The target is the molybdopterin synthase sulfur carrier subunit from Chloroflexota.

Target sequence: MCYTRRMKIYIRYFASLREITGRGEETLDVPEETSIATARTELIARYPGLQPIMQRCISAVNRHYVDAETLLQDGDELVFIPPMGGGVLREDRG

Starting nanobody, numbered sequentially along the chain: DVQLVESGGGLVQPGGSLRLSCAASGFTSDIEAMGWFRQAPGKEREFIGAIIVIIDRAYYEVSEKGRFTISRDNSKNTLYLQMNSLRPEDTAVYYCAADLNVNDLRLYDYWGQGTLVTVSS

All structures and outcomes here are computed predictions, and none has been confirmed by experiment.

## Variant 1

Ile54→Pro + Arg57→Gly + Tyr59→Phe in the binder would impair recognition of the target. True?

Prediction: True, recognition would be impaired, and the starting design remains the parent. In its CDR2 loop, Ile54 packs against target Phe14 and Val79, Arg57 forms a salt bridge with target Glu91 and a hydrogen bond with Tyr65, and Tyr59 rests on target Leu89 and Glu91. The variant has no reliable placement. Losing the arginine may matter, as may reshaping the loop with proline and glycine.

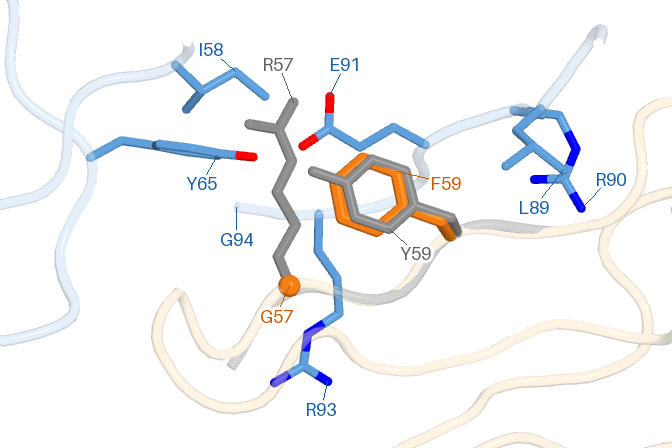
Tyr59→Phe and Arg57→Gly are overlaid on the parent's pose, with old side chains gray, new ones orange, and target residues including Tyr65, Leu89 and Glu91 blue. Dashes in these pictures mark polar contacts in a single prediction; a bond that most other predictions lack is treated as absent in the text.

## Variant 2

Weaker or stronger: the binder with Leu105→Tyr?

Prediction: Weaker. Leu105, in the binder's CDR3, makes a nonpolar contact with target Leu89. With tyrosine there, the binding arrangement is uncertain. The larger ring and its polar hydroxyl probably fit this spot less well.

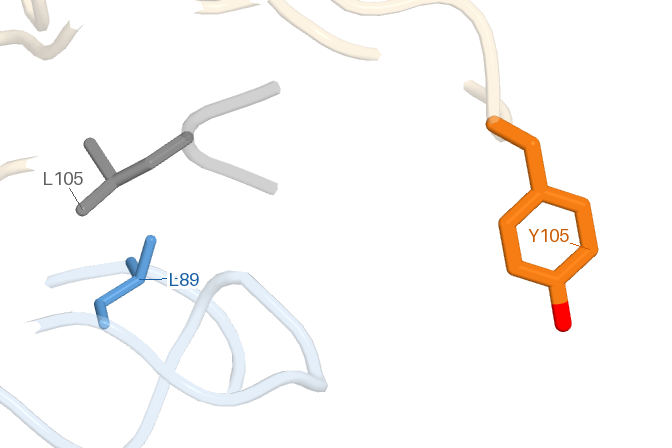
Leu105→Tyr is overlaid on the parent's pose beside target Leu89.

## Variant 3

What's the verdict on Asp104→Asn?

Prediction: Unfavourable, with weaker binding. Asp104 in CDR3 only grazes target Gly85, yet exchanging its charged carboxylate for a neutral amide leaves no dependable pose. So slight a contact does not explain the loss.

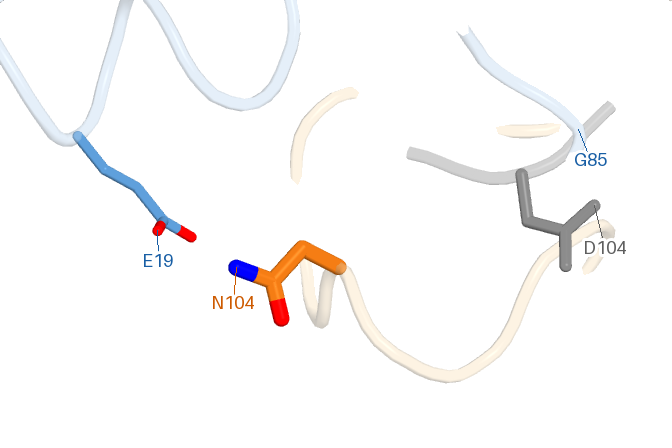
Asp104→Asn is overlaid on the parent's pose near target Glu19 and Gly85.

## Variant 4

Ile52→Trp + Arg57→Trp + Asn103→Trp would impair recognition. True?

Prediction: True, and severely. The parent's Ile52 nestles against target Phe14, Ile81 and Met84, its Arg57 pairs with target Glu91, and its Asn103 touches target Ala15. The variant cannot be placed reliably. The bulky rings may crowd the interface, and tryptophan cannot replace the salt bridge.

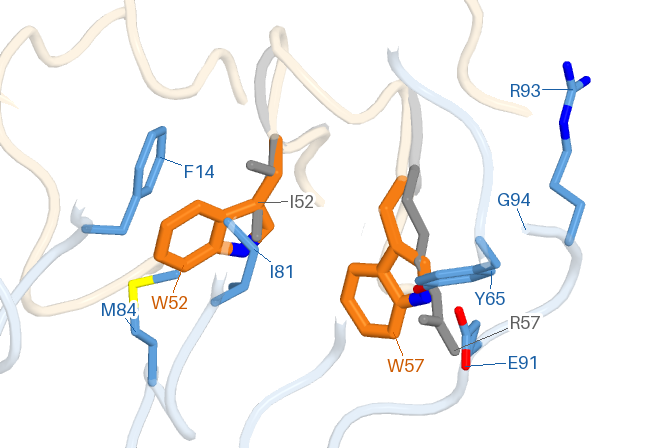
Arg57→Trp and Ile52→Trp are overlaid on the parent's pose near target Phe14, Tyr65, Met84 and Glu91.

## Variant 5

Weaker or stronger: the binder with Ile54→Val + Arg57→Ala + Asp104→Ser?

Prediction: Weaker. Every mutated side chain shrinks, and no clear pose emerges. Alanine cannot reproduce Arg57's bonds to target Tyr65 and Glu91, while serine removes the charge also lost in variant 3. Valine's own effect cannot be separated from these.

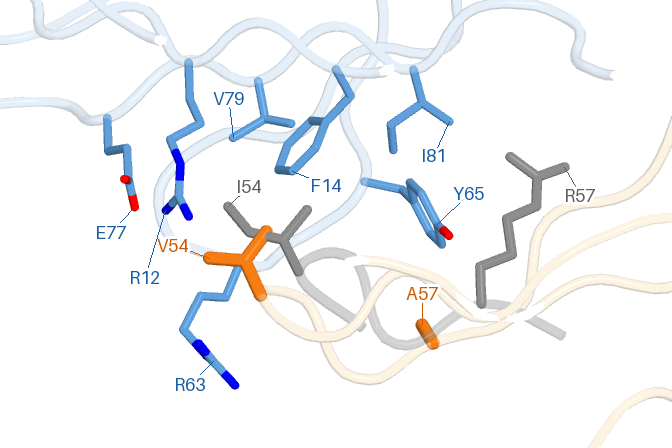
Ile54→Val and Arg57→Ala appear with target Phe14, Tyr65 and Val79.

## Variant 6

What's the verdict on Asp30→Ser + Ile54→Val + Tyr108→Met?

Prediction: Unfavourable, with weaker binding. Neither Asp30 in CDR1 nor Tyr108 in CDR3 touches the target consistently, whereas Ile54 meets target Phe14 and Val79. The variant's placement is uncertain, and the contacts do not reveal which mutation is responsible.

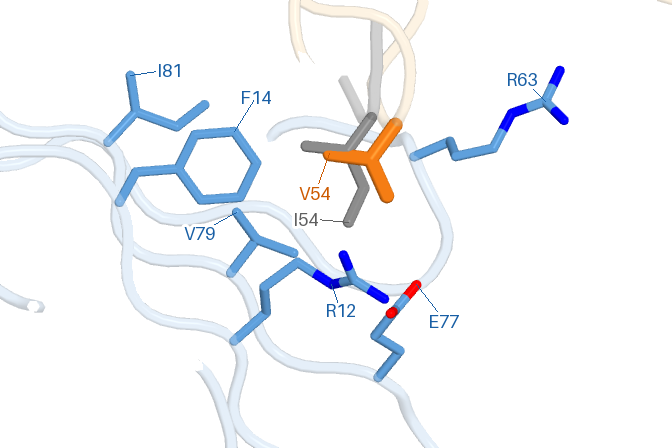
Ile54→Val appears with target Phe14, Val79 and Ile81.

## Variant 7

Glu32→Asp + Ile54→Val + Asp56→Thr would impair recognition. True?

Prediction: Not true; recognition would improve, and this variant becomes the parent. In CDR1, the shorter Asp32 keeps the salt bridge to target Arg18 and adds packing against Phe14. Binder Val54 still meets target Phe14 and Val79. Thr56 hydrogen-bonds to target Arg63, where Asp56 has no lasting contact.

The backbone hydrogen bonds from binder positions 53 and 54 to target Arg63 disappear, as does binder Asn103's contact with target Ala15. The new contacts plausibly outweigh these losses, but no mutation can be credited alone.

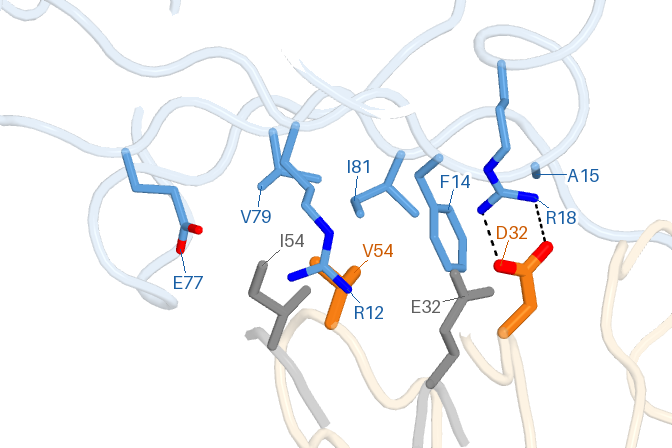
Ile54→Val and Glu32→Asp appear with target Phe14, Arg18 and Val79.

## Variant 8

Weaker or stronger: the binder with Asp32→Asn + Tyr59→Phe + Asp104→Asn?

Prediction: Much weaker. In the new parent, Asp32 pairs with target Arg18, Tyr59 hydrogen-bonds to target Tyr65, and Asp104 bonds to the backbone of target Gly86. The variant keeps similar shapes but has no trustworthy pose, suggesting that the missing charges, the hydroxyl or both matter.

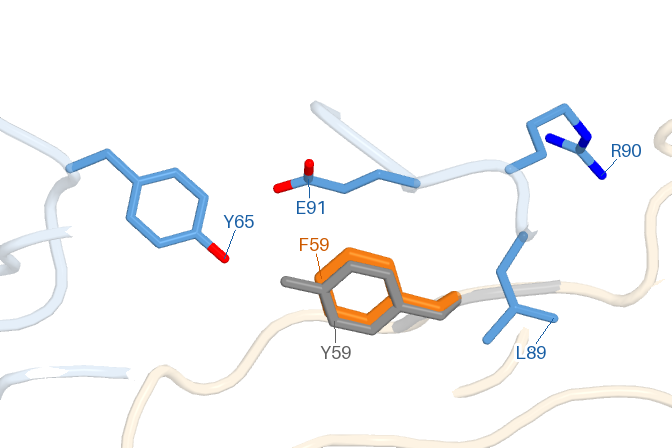
Tyr59→Phe is overlaid on the parent's pose near target Tyr65, Leu89 and Glu91.

## Variant 9

What's the verdict on Thr56→Glu + Ala58→Arg + Asp104→Ser?

Prediction: Unfavourable, with far weaker binding. The parent's Thr56 hydrogen-bonds to target Arg63, while its Ala58 and Asp104 bond to the target backbone at Asp92 and Gly86, respectively. Glutamate might seem a natural partner for that arginine, but no reliable complex supports the pairing. Long, charged side chains may fit this stretch of CDR2 poorly.

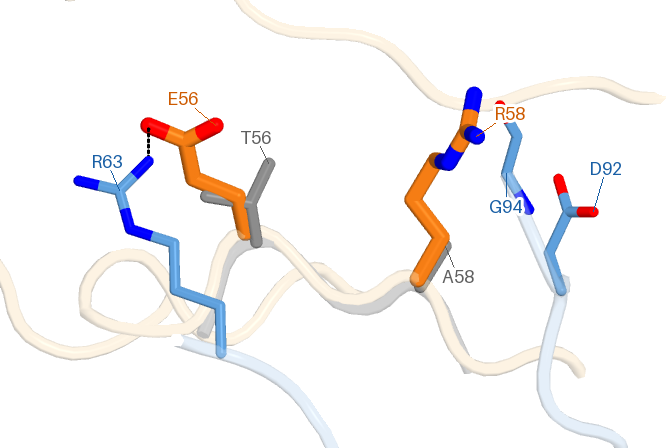
Ala58→Arg and Thr56→Glu appear with target Arg63, Asp92 and Gly94.

## Variant 10

Ile55→Lys + Tyr59→Leu + Leu100→Trp would impair recognition. True?

Prediction: True, recognition would be greatly impaired. The parent's Ile55 lies against target Tyr65 and Ile81, its Tyr59 bonds to that same tyrosine, and its Leu100 backbone bonds to target Arg18. The variant's contacts are uncertain. Putting a charged lysine on a hydrophobic patch is a likely cost, though the other mutations may contribute.

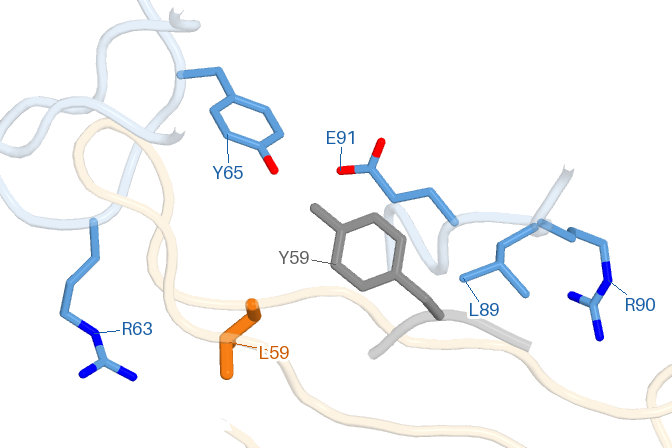
Tyr59→Leu is overlaid on the parent's pose near target Tyr65, Leu89 and Glu91.

## Variant 11

Weaker or stronger: the binder with Ile52→Trp + Asn101→Gln + Val102→Met?

Prediction: Much weaker. Binder Ile52 and Val102 share target Phe14 and Met84, while Asn101 brushes the area around target Arg18. Every replacement is larger, and no convincing pose results. As in variant 4, which also carries Trp52, crowding is a reasonable guess.

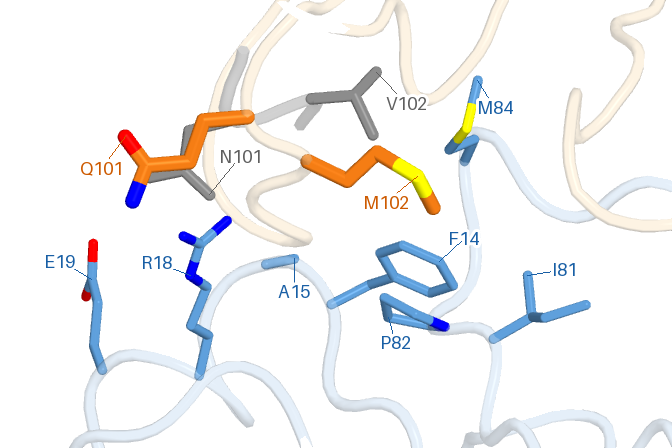
Val102→Met and Asn101→Gln appear with target Phe14, Arg18 and Met84.

## Variant 12

What's the verdict on Ala58→Arg + Tyr59→Asn + Asp104→Phe?

Prediction: Unfavourable, with a large loss of binding. All these positions hold the target's C-terminal stretch: binder Ala58 at target Asp92, Tyr59 at target Leu89 and Glu91, and Asp104 at target Gly85 and Gly86. The variant has no reliable placement, perhaps because asparagine offers less packing surface and a phenylalanine side chain cannot supply aspartate's hydrogen bond.

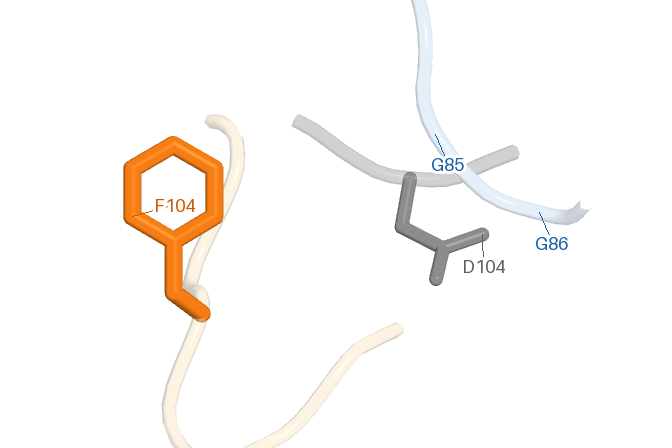
Asp104→Phe is overlaid on the parent's pose near target Gly85 and Gly86.

## Variant 13

Asp32→Glu + Thr56→Asp + Asp104→Asn would impair recognition. True?

Prediction: True, by a wide margin. Binder positions 32 and 56 revert to their starting residues, and position 104 loses its charge, leaving the pose unresolved. The reversions may forfeit the contacts with target Phe14 and Arg63 gained in variant 7, but Asn104 is already unfavourable alone in variant 3.

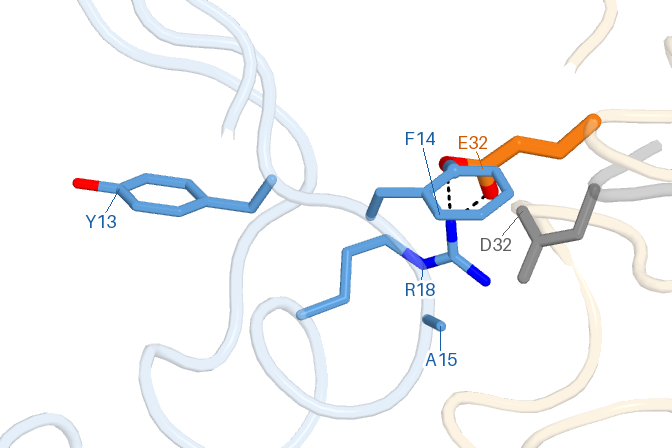
Asp32→Glu appears with target Phe14 and Arg18.

## Variant 14

Weaker or stronger: the binder with Val53→Glu?

Prediction: Stronger, and this variant becomes the parent. Val53 in CDR2 has no persistent contact, whereas Glu53 forms salt bridges with target Arg12 and Arg63, plus a backbone hydrogen bond to the latter. Charge pairing probably drives the gain. Binder Ile52 and Val54 also pick up packing against target Ile81, although some packing against target Leu89 and Glu91 is lost elsewhere.

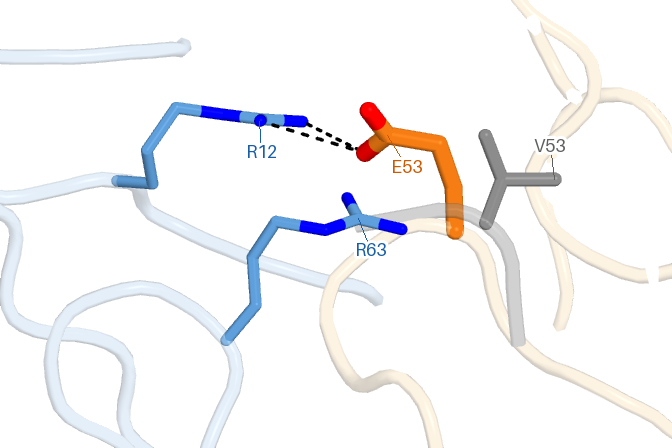
Val53→Glu appears with target Arg12 and Arg63.

## Variant 15

What's the verdict on Ala58→Asp?

Prediction: Unfavourable, with far weaker binding. In this parent, Ala58 shares a backbone-to-backbone hydrogen bond with target Arg90. Aspartate could in principle make the same bond, yet it yields no dependable pose. Its added size or charge may keep the backbones from approaching closely.

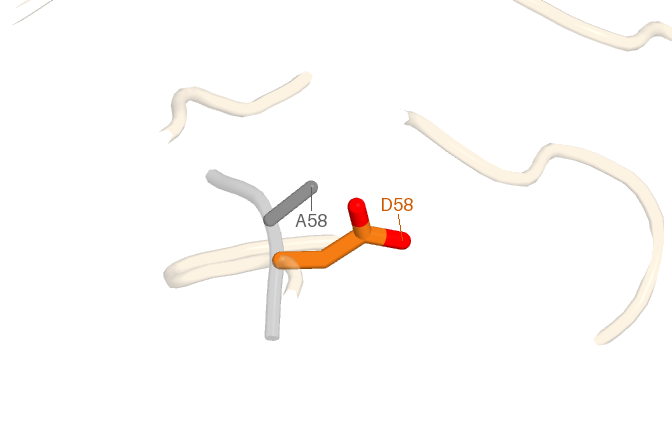
Ala58→Asp is shown with no target residue near enough to draw.

## Variant 16

Ser29→Phe + Arg57→Asp + Asn103→Thr would impair recognition. True?

Prediction: True, recognition would be impaired. Binder position 29 makes no steady contact before or after, and position 103 stays peripheral. Arg57 only skims target Leu89, Arg90 and Glu91 in this parent, whereas Asp57 hydrogen-bonds to target His64 and the Tyr65 backbone.

The binder shifts, bringing its Phe47 onto target Met84 and Gly85 but breaking the salt bridges to target Arg12, Arg18 and Arg63. That exchange probably costs more than it returns.

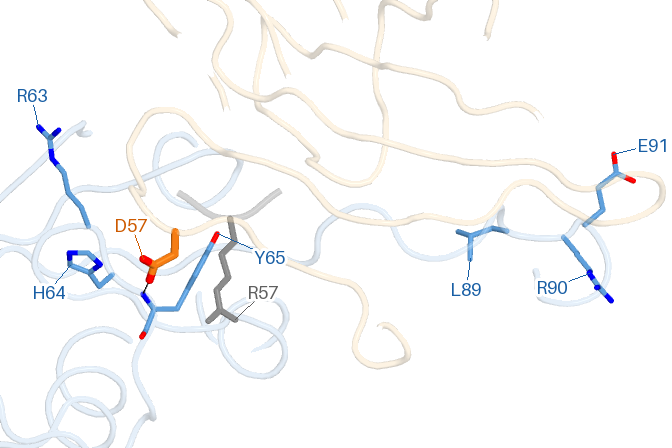
Arg57→Asp appears with target His64, Tyr65, Leu89 and Glu91.

## Variant 17

Weaker or stronger: the binder with Arg57→Asp alone?

Prediction: Weaker. Binder Asp57 again trades arginine's light contacts for hydrogen bonds and packing with target His64 and Tyr65, and the binder adopts a different pose. This mutation is therefore enough to move it, and the extra local contacts apparently fail to compensate.

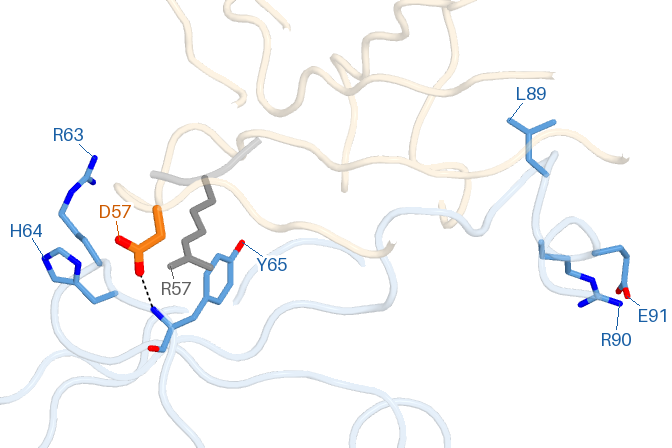
Arg57→Asp appears with target Arg63, His64, Tyr65 and Arg90.

## Variant 18

What's the verdict on Ile52→Leu + Arg57→Asp + Tyr108→Met?

Prediction: Favourable: binding improves, and this variant becomes the parent. Binder Leu52 keeps isoleucine's contacts with target Phe14, Ile81 and Met84. Asp57 now lies against target Leu89, Arg90 and Glu91 and hydrogen-bonds to the Asp92 backbone. Binder Met108, like the tyrosine it replaces, has no steady contact.

Since Asp57 alone is unfavourable, the gain depends on Leu52, Met108 or both. They may help preserve the parent's pose, though the contacts do not show how.

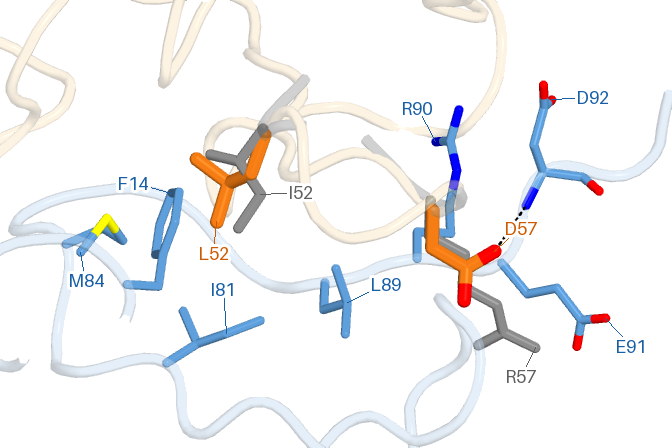
Arg57→Asp and Ile52→Leu appear with target Phe14, Ile81, Met84, Arg90 and Asp92.

## Variant 19

Glu53→Tyr + Ala58→Trp + Asn103→Tyr would impair recognition. True?

Prediction: True, and severely, so the parent stays. Tyrosine cannot replace binder Glu53's salt bridges to target Arg12 and Arg63, and tryptophan may obstruct Ala58's backbone pairing with target Arg90. Binder Asn103 only brushes target Pro83 and Met84. The variant has no clear pose, and the individual effects cannot be separated.

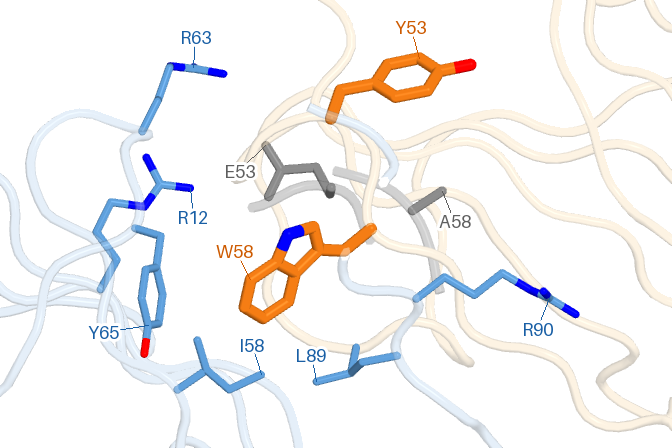
Ala58→Trp and Glu53→Tyr appear with target Arg12, Arg63, Leu89 and Arg90.

## The best design and its lessons

Variant 18 is the best overall, with far better predicted binding than the start. It carries Glu32→Asp + Ile52→Leu + Val53→Glu + Ile54→Val + Asp56→Thr + Arg57→Asp + Tyr108→Met, and its interface is modelled with confidence.

Final sequence: DVQLVESGGGLVQPGGSLRLSCAASGFTSDIDAMGWFRQAPGKEREFIGAILEVITDAYYEVSEKGRFTISRDNSKNTLYLQMNSLRPEDTAVYYCAADLNVNDLRLMDYWGQGTLVTVSS

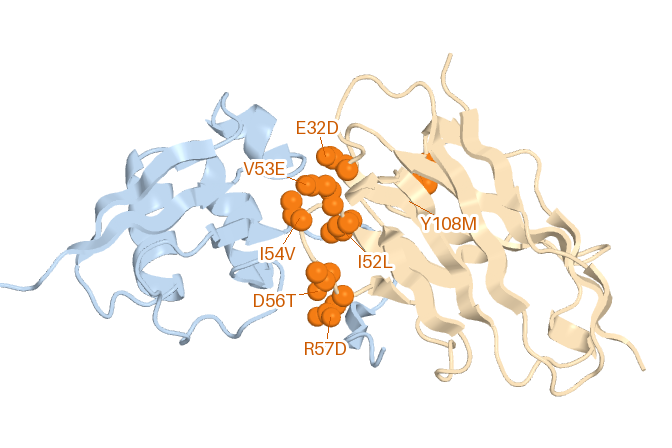
The final complex shows the target in pale blue and the binder in pale orange, with side chains that differ from the start as orange spheres.

The predictions favour a core of moderately sized aliphatic side chains. Binder Leu52, Val54, Ile55 and Val102 together cover target Phe14, Tyr65, Val79, Ile81 and Met84. Around this core they favour well-placed acids, with binder Asp32 facing target Arg18 and binder Glu53 facing target Arg12 and Arg63. Glu53 is the only gain traced to a single mutation.

Backbone hydrogen bonds extend the interface: binder Thr56, Ala58, Tyr60 and Leu105 pair with target Arg63, Arg90, Val88 and Met84, respectively. The favoured binder keeps threonine at 56, a small alanine at 58, tyrosine at 59, aspartate at 104 and leucine at 105. Its Asp57 is favoured only in the company of Leu52 and Met108.

Single mutations in the binder argue against Asp58, Asn104, Tyr105 and an unaccompanied Asp57. Less directly, because the evidence comes from combinations, the predictions also favour avoiding tryptophan at 52, lysine at 55, bulk at 58, and loss of the negative charge at 32.